The surface that this binder covers on its target, a DUF695 domain-containing protein from Stutzerimonas, is made mostly of beta strands, with loops and a little helix alongside. Aromatic and aliphatic side chains lie there among charged and polar ones.

The target sequence is: MENWDFYQANINDRVASIYLDLSFAVTAPDSHLPKLAWYWIKMDHPRSDGLSSDEELDRLNEHEDELISHLSNTRTKYVGRITTQGRREFYFYISEESSVQDVLRALIGENPRYLYQIGEKADPSWHHYFDVLYPGPNGLSQIKSRNA

The starting design, a minibinder of 70 residues, is: QSREQVLQAAKQKYFNLLQEYGEENGLSFEEVDFIFDEVEEIMEEMSKEEIEEFMKKSAEEVVEIVKESL

Here is the predicted structure of the unmutated complex.
């Protein structure tokens, strides 16, 4: 069962919004998906604080839905996103034999919707999920407070 | 390749290079975004062939061009 929630944090003294599937804390790491992959986009109309604007919200959500649709055709797990510094960073885990270029080829296409960066690295222990995405004490307090 | 495809490739290239430049030089998000927007504006006025030649420039070279255009 998925368990998506969000919290605010500071990354390098800049505000960030982190949205993640908390359910992976129980099941991760998935030994079949030992590589972290990322897809970062430059938002067209960020707020002055670097977070997403209401103006762009529908387009960003539509693009994320497209990403999720393309990921569902592959052996991947979409684990969360970070919005900060005028960009939106999507994080997912892929199998050893997969590449992020191949997984994202159809989404990006010949005429990408957004300026972007992609990459991948070995992360068999899902260190990025647990130490970067997963909330610390302040983030957990935010989530508990909202869900109380 | 069409002019629009070349322009998109150039934007992608400099988006990546200017992020790297900003990190190396301690620039804020706002400073990097400003420089990138100026580079985009400059390239929007160019022909396909002019963009292809412009794309040979390093991040440092395009930053200097932006400074001179202010």
């Amino acid at each position: 069962m998925e368990n998506w929630d969000f919290y605010q944090a500071n990354i390098n003294d800049r505000v960030a919004s982190i949205y993640l599937d908390l359910s992976f804390a129980v099941t991760a790491p998935d030994s079949h998906l030992p590589k972290l992959a990322w897809y970062w986009i430059k938002m067209d109309h960020p707020r002055s604080d670097g977070l997403s604007s209401d103006e762009e919200l529908d387009r960003l959500n539509e693009h994320e839905d497209e990403l999720i649709s393309h990921l569902s055709n592959t052996r991947t797990k979409y684990v969360g996103r970070i919005t900060t510094q005028g960009r939106r960073e999507f994080y997912f885990y892929i199998s050893e034999e997969s590449s992020v270029q191949d997984v994202l080829r159809a989404l990006i296409g010949e005429n990408p919707r957004y300026l972007y960066q992609i990459g991948e690295k070995a992360d068999p222990s899902w260190h990025h999920y647990f130490d970067v995405l997963y909330p610390g004490p302040n983030g957990l307090s935010q989530i508990k407070s909202r869900n109380a | 390749q069409s002019r629009e495809q070349v322009l998109q490739a150039a934007k992608q290239k400099y988006f990546n290079l200017l992020q790297e430049y900003g990190e190396e030089n301690g620039l804020s998000f706002e400073e990097v975004d400003f420089i990138f927007d100026e580079v985009e504006e400059i390239m929007e006025e160019m022909s396909k062939e002019e963009i292809e030649e412009f794309m040979k420039k390093s991040a440092e070279e395009v930053v200097e061009i932006v400074k001179e255009s202010l």

Every structure here is a computed prediction, and every outcome is judged from the modelled interface rather than measured. Each design mutates the parent sequence, meaning the best one so far. At first that is the starting design, which has no reliable placement on the target.

Design 1 makes p.Phe15Arg in the binder's first helix, trading an aromatic ring, whose contacts are unknown, for a positive charge. Predicted affinity is lower. The mutant cannot be placed reliably either, so no contact explains the loss.

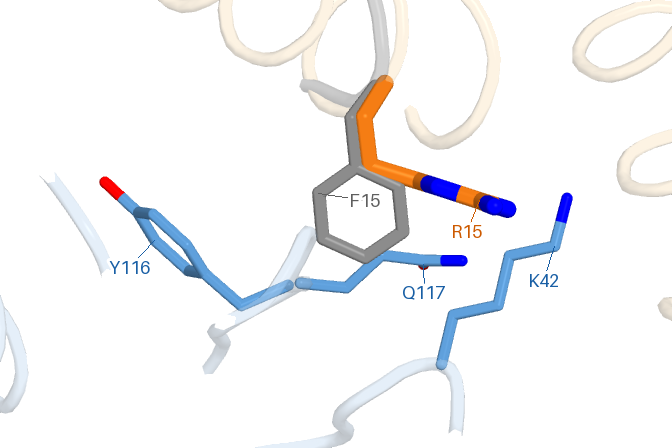
Binder mutation p.Phe15Arg, with the old side chain in gray superposed on the model of the new one in orange, and target Lys42, Tyr116 and Gln117 in blue. Here and below, any dashes link polar atoms that lie close in one sampled model; some don't hold up in repeat predictions, and the text doesn't count them.

Design 2 turns to the second helix, where p.Glu30Trp replaces an acid that has no assigned partner with a large ring system. Predicted affinity is about the same. The binder's position stays uncertain, and the mutation is not kept.

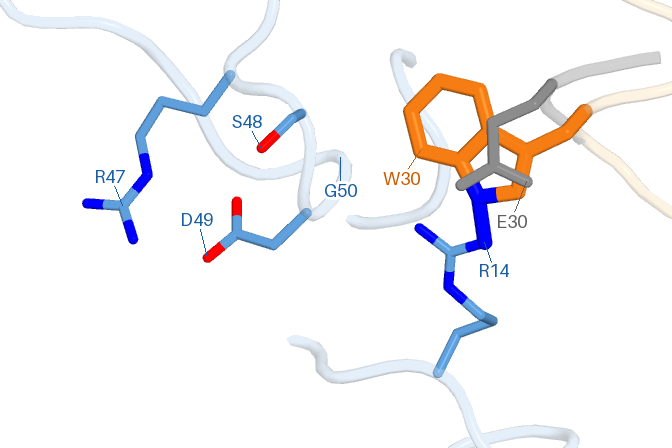
Binder mutation p.Glu30Trp, with target Arg14, Arg47, Ser48 and Asp49.

In design 3, p.Phe15Met exchanges the first-helix ring for a flexible side chain that is still hydrophobic. The result is a predicted loss, again without a dependable binding mode. Since arginine and methionine both fall short, the ring itself may be useful.

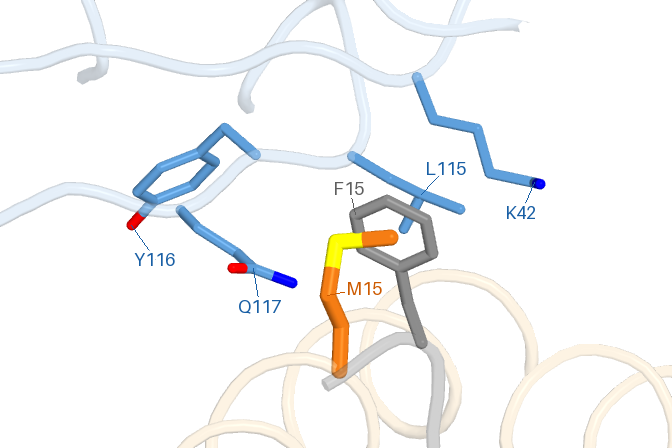
Binder mutation p.Phe15Met, with target Lys42, Leu115, Tyr116 and Gln117.

Design 4 carries p.Glu40Trp, removing a negative charge from the second helix and adding aromatic bulk. Predicted affinity hardly moves. Neither version settles on the target, and the parent sequence stands.

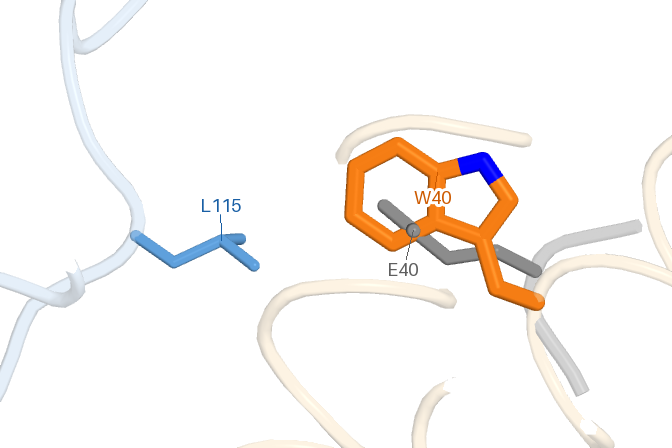
Binder mutation p.Glu40Trp, shown with target Leu115.

Design 5 combines p.Gln12Phe, which makes a polar site on the first helix hydrophobic, with p.Phe29Tyr, which adds a hydroxyl on the second. Together they lower predicted affinity. With no trustworthy contacts before or after, the cause remains open.

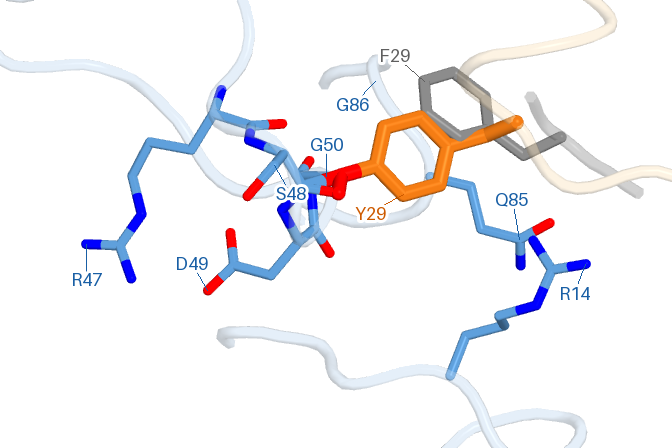
Binder mutation p.Phe29Tyr, with target residues including Arg14, Arg47, Asp49 and Gln85.

Design 6 uses p.Gln12Arg alone, swapping the neutral amide for a longer, positive side chain. Predicted affinity is lower, and the model is too uncertain to show why.

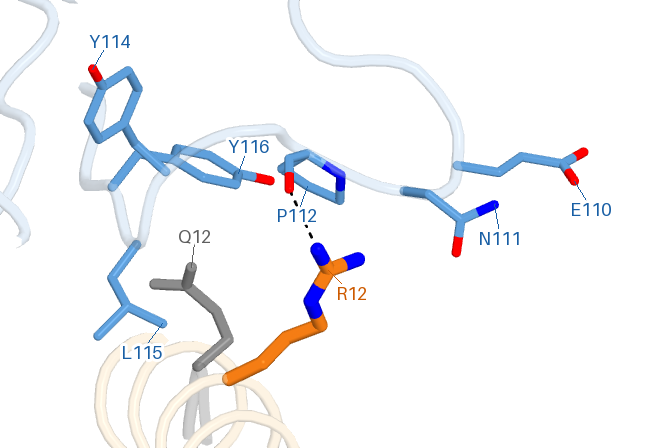
Binder mutation p.Gln12Arg, with target residues including Glu110, Tyr114, Leu115 and Tyr116.

In design 7, p.Phe29His puts a smaller, more polar ring on the second helix. Predicted affinity is essentially unchanged. The binder still lacks a defined position, and the starting design remains the parent sequence.

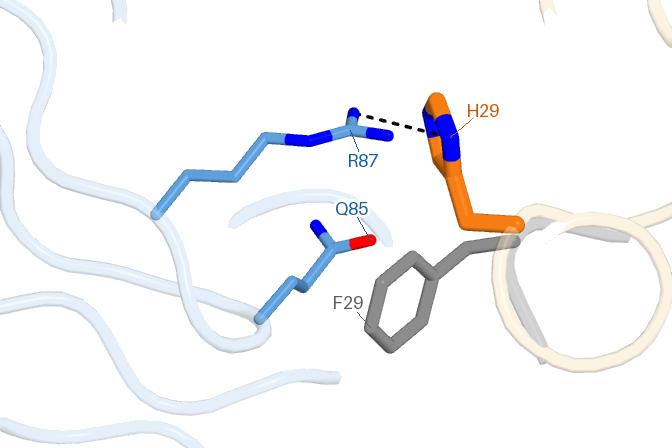
Binder mutation p.Phe29His in superposed models, with target Gln85 and Arg87.

Design 8 pairs p.Gln19Asn, which shortens an amide on the first helix, with p.Phe29Ile, which replaces the second-helix ring with a branched aliphatic group. Neither old residue has known contacts. This is a predicted gain, and the binder now takes a definite position. Its Asn19 hydrogen bonds to target Arg87 and rests against target Gln117, while its Ile29 touches target Gln85. The smaller side chains may let both helices sit closer to the target, although neither mutation can be credited alone. Both enter the parent sequence.

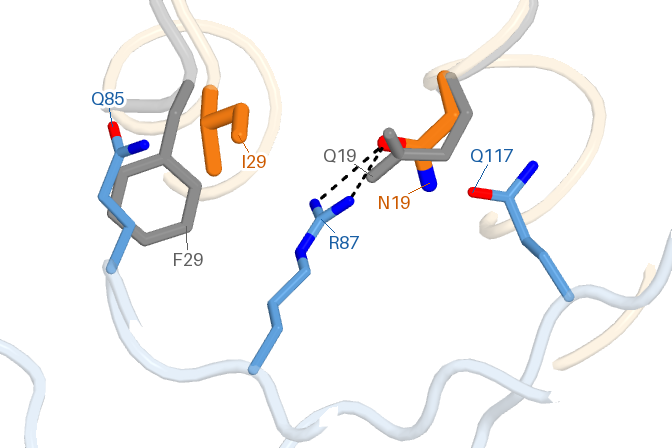
Binder mutations p.Gln19Asn and p.Phe29Ile in superposed models, with target Gln85, Arg87 and Gln117.

Design 9 introduces p.Gln12Met and p.Asp33Gln. In the parent sequence, binder Gln12 lies against target Leu115 and Tyr116 and hydrogen bonds to the latter's backbone, while binder Asp33, on the second helix, forms a salt bridge with target Arg87. Predicted affinity is much lower, and the defined binding mode disappears. Methionine cannot reproduce the amide's hydrogen bonding and glutamine has no charge, so either change could contribute.

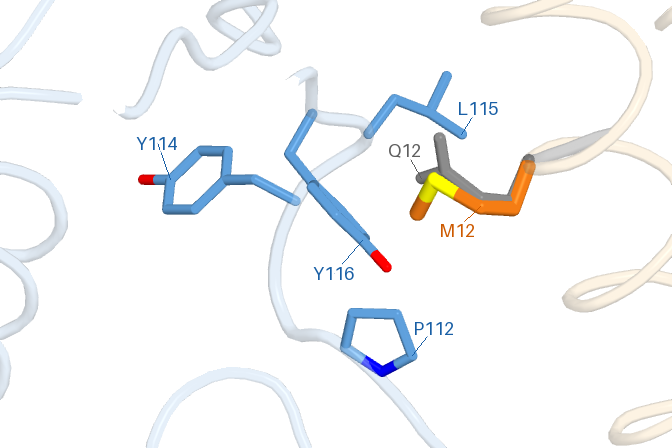
Binder mutation p.Gln12Met in superposed models, with target Pro112, Tyr114, Leu115 and Tyr116.

Design 10 adds two acids through p.Ile29Glu and p.Ser47Asp. Binder Ile29 touches target Gln85, whereas binder Ser47 sits in a loop with no consistent partner on the target. A large predicted loss follows, and the binder's placement becomes unreliable. Stripping water from a carboxylate at a packed position is costly, which makes binder Glu29 the likelier cause, though the loop mutation is not ruled out.

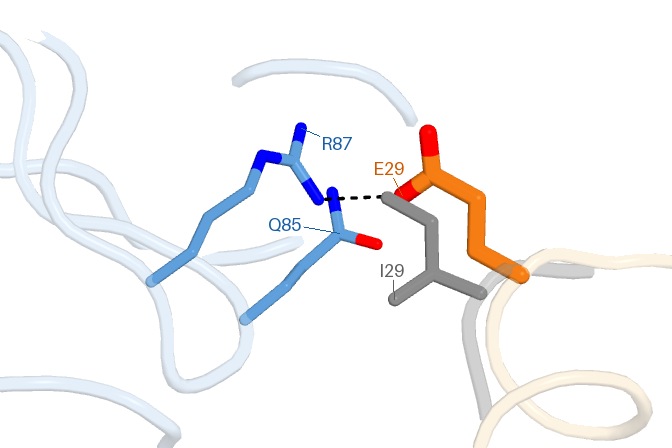
Binder mutation p.Ile29Glu, with target Gln85 and Arg87.

In design 11, p.Gln12Ser shortens the side chain that reaches target Leu115 and Tyr116 while keeping it polar. Predicted affinity is far lower, with no clear binding mode left. Polarity alone seems insufficient: serine is probably too short to supply both the packing and the hydrogen bond to the target backbone. The earlier loss with arginine also fits a preference for glutamine's particular reach and chemistry.

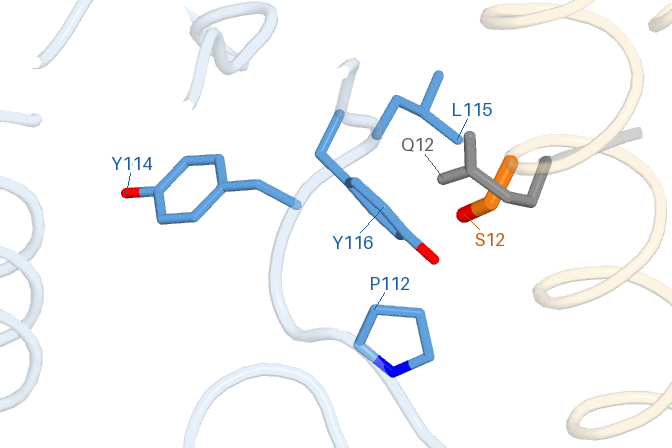
Binder mutation p.Gln12Ser, with target Pro112, Tyr114, Leu115 and Tyr116.

Design 12 makes p.Phe36Glu on the second helix, where the ring leans on target Lys42 and Leu115. Predicted affinity is higher. Binder Glu36 still touches the leucine and now forms a salt bridge with the lysine, suggesting that its methylene groups preserve some packing while its charge suits this neighbour better. Elsewhere, binder Asn19 gains a hydrogen bond to target Gln117, and binder Ile29 and Glu30 pick up contacts with target Arg87 and Gln85, respectively. The mutation is carried forward.

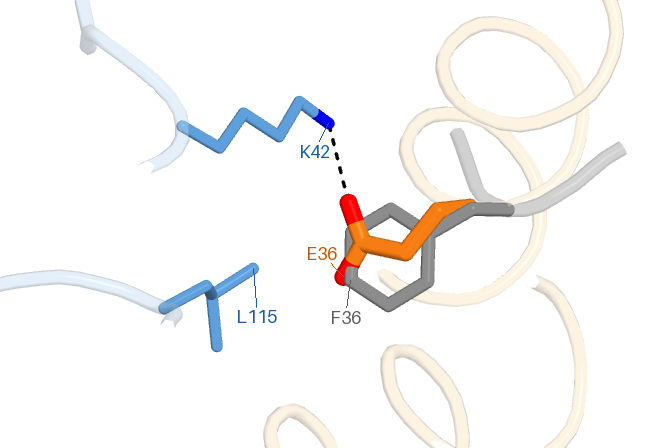
Binder mutation p.Phe36Glu, with target Lys42 and Leu115.

Design 13 alters the first helix with p.Phe15Ser and p.Asn19Arg. Binder Phe15 is nestled among target Lys42, Arg87, Leu115, Tyr116 and Gln117, and binder Asn19 hydrogen bonds to target Arg87 and Gln117. The predicted loss is large, and the binder can no longer be placed with confidence. Serine probably leaves a gap where the ring was, and the new arginine may repel target Arg87, but the two effects cannot be separated.

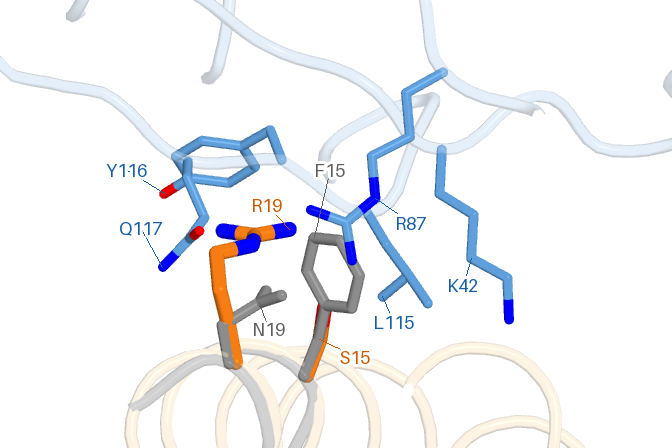
Binder mutations p.Phe15Ser and p.Asn19Arg in superposed models, with target Lys42, Arg87, Leu115, Tyr116 and Gln117.

In design 14, p.Asp33Asn replaces an acid with an amide of nearly the same shape. The aspartate touches target Lys42 and makes a salt bridge with target Arg87. Predicted affinity is much higher, and the binder shifts on the surface. Its Asn33 hydrogen bonds to target Trp40 and Glu89 while staying against target Arg87. An amide can both donate and accept hydrogen bonds, so it plausibly suits a spot between an indole NH and a carboxylate that would repel aspartate. A salt bridge, then, need not be the best use of a position.

The first helix adjusts too. Binder Lys11 now reaches target Leu115. Binder Phe15 gives up packing against target Arg87, Tyr116 and Gln117, but meets target Trp40 and hydrogen bonds through its own backbone to target Gln117. This design becomes the parent sequence.

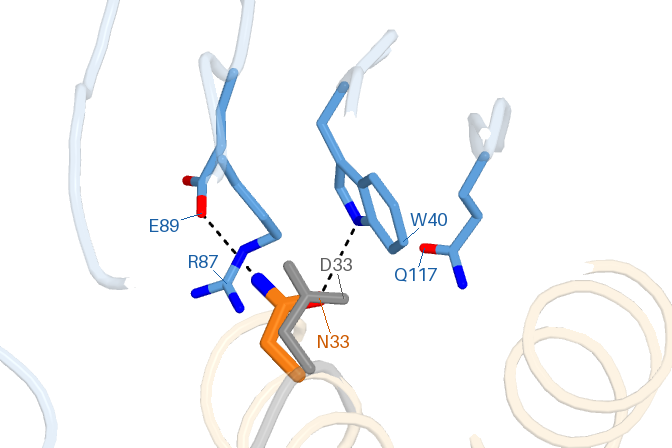
Binder mutation p.Asp33Asn in superposed models, with target Trp40, Arg87, Glu89 and Gln117.

Design 15 enlarges two side chains with p.Phe15Trp and p.Asn19Met. The ring of binder Phe15 contacts target Trp40, Lys42 and Leu115, while binder Asn19 now lies against target Gln117 and hydrogen bonds to the backbone of target Ile118. Predicted affinity is far lower, and no dependable arrangement emerges. Tryptophan may be too bulky for the space, and methionine gives up the amide's hydrogen bond; either could be responsible.

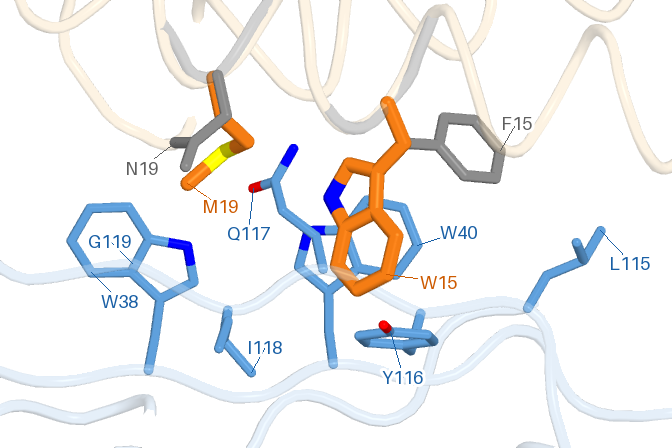
Binder mutations p.Phe15Trp and p.Asn19Met in superposed models, with target residues including Trp38, Trp40, Leu115, Gln117 and Ile118.

Design 16 combines p.Asn19His with p.Asp37Glu. Binder Asn19 engages target Gln117 and Ile118 as before, and binder Asp37, on the second helix, has a hydrogen bond to target Gln85 and a salt bridge with target Arg87. The pair brings a large predicted loss and leaves the binding mode unresolved. Histidine can still hydrogen bond and glutamate keeps the charge, so altered shape or reach at one or both sites is a likely explanation.

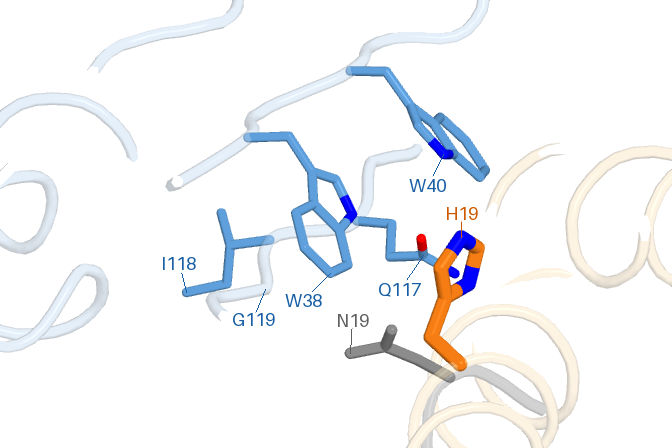
Binder mutation p.Asn19His in superposed models, with target Trp38, Trp40, Gln117, Ile118 and Gly119.

The best overall is design 14, which carries p.Gln19Asn, p.Phe29Ile, p.Asp33Asn and p.Phe36Glu. Its predicted affinity is much higher than the starting design's, and its interface is modelled with confidence.

Its sequence is: QSREQVLQAAKQKYFNLLNEYGEENGLSIEEVNFIEDEVEEIMEEMSKEEIEEFMKKSAEEVVEIVKESL

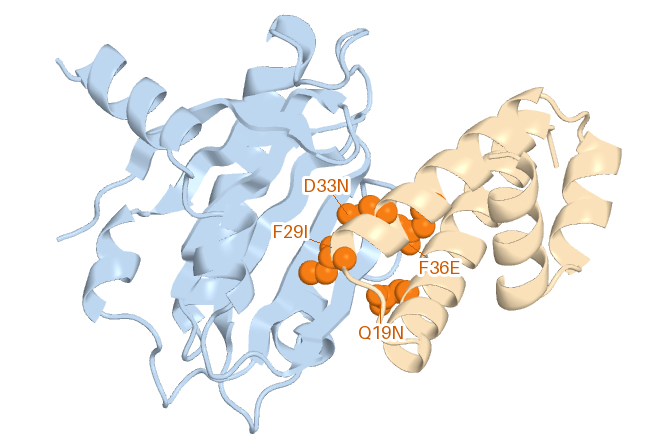
The whole final complex, with the target in pale blue, the binder in pale orange and the side chains that differ from the start as orange spheres.

Against this target, the predictions favor a first helix that follows target residues Leu115 to Ile118. Binder Gln8, Lys11, Gln12 and Phe15 gather around target Leu115, with the phenyl ring also meeting target Trp40 and Lys42. Neutral amides reach the target backbone, a longer one at binder Gln12 and a shorter one at binder Asn19.

On the second helix, the predictions favor an aliphatic Ile29 against target Trp38 and, most clearly, a neutral Asn33 linking target Trp40 and Glu89. Binder Glu30 and Phe34 cover target Ile11 and Asn12. Acids complete the interface: binder Asp37 pairs with target Arg87 and Gln85, and in the final arrangement binder Glu36 hydrogen bonds to target Gln117 while binder Glu40 makes the salt bridge with target Lys42.

The predictions argue against replacing binder Gln12 or Phe15, and against a negative charge at binder position 33. Larger residues at binder position 19, an acid at 29 and a longer acid at 37 also look unfavorable, although that evidence comes only from paired mutations. Overall, the modelled surface favors side chains matched in length and hydrogen bonding to their partners over added bulk.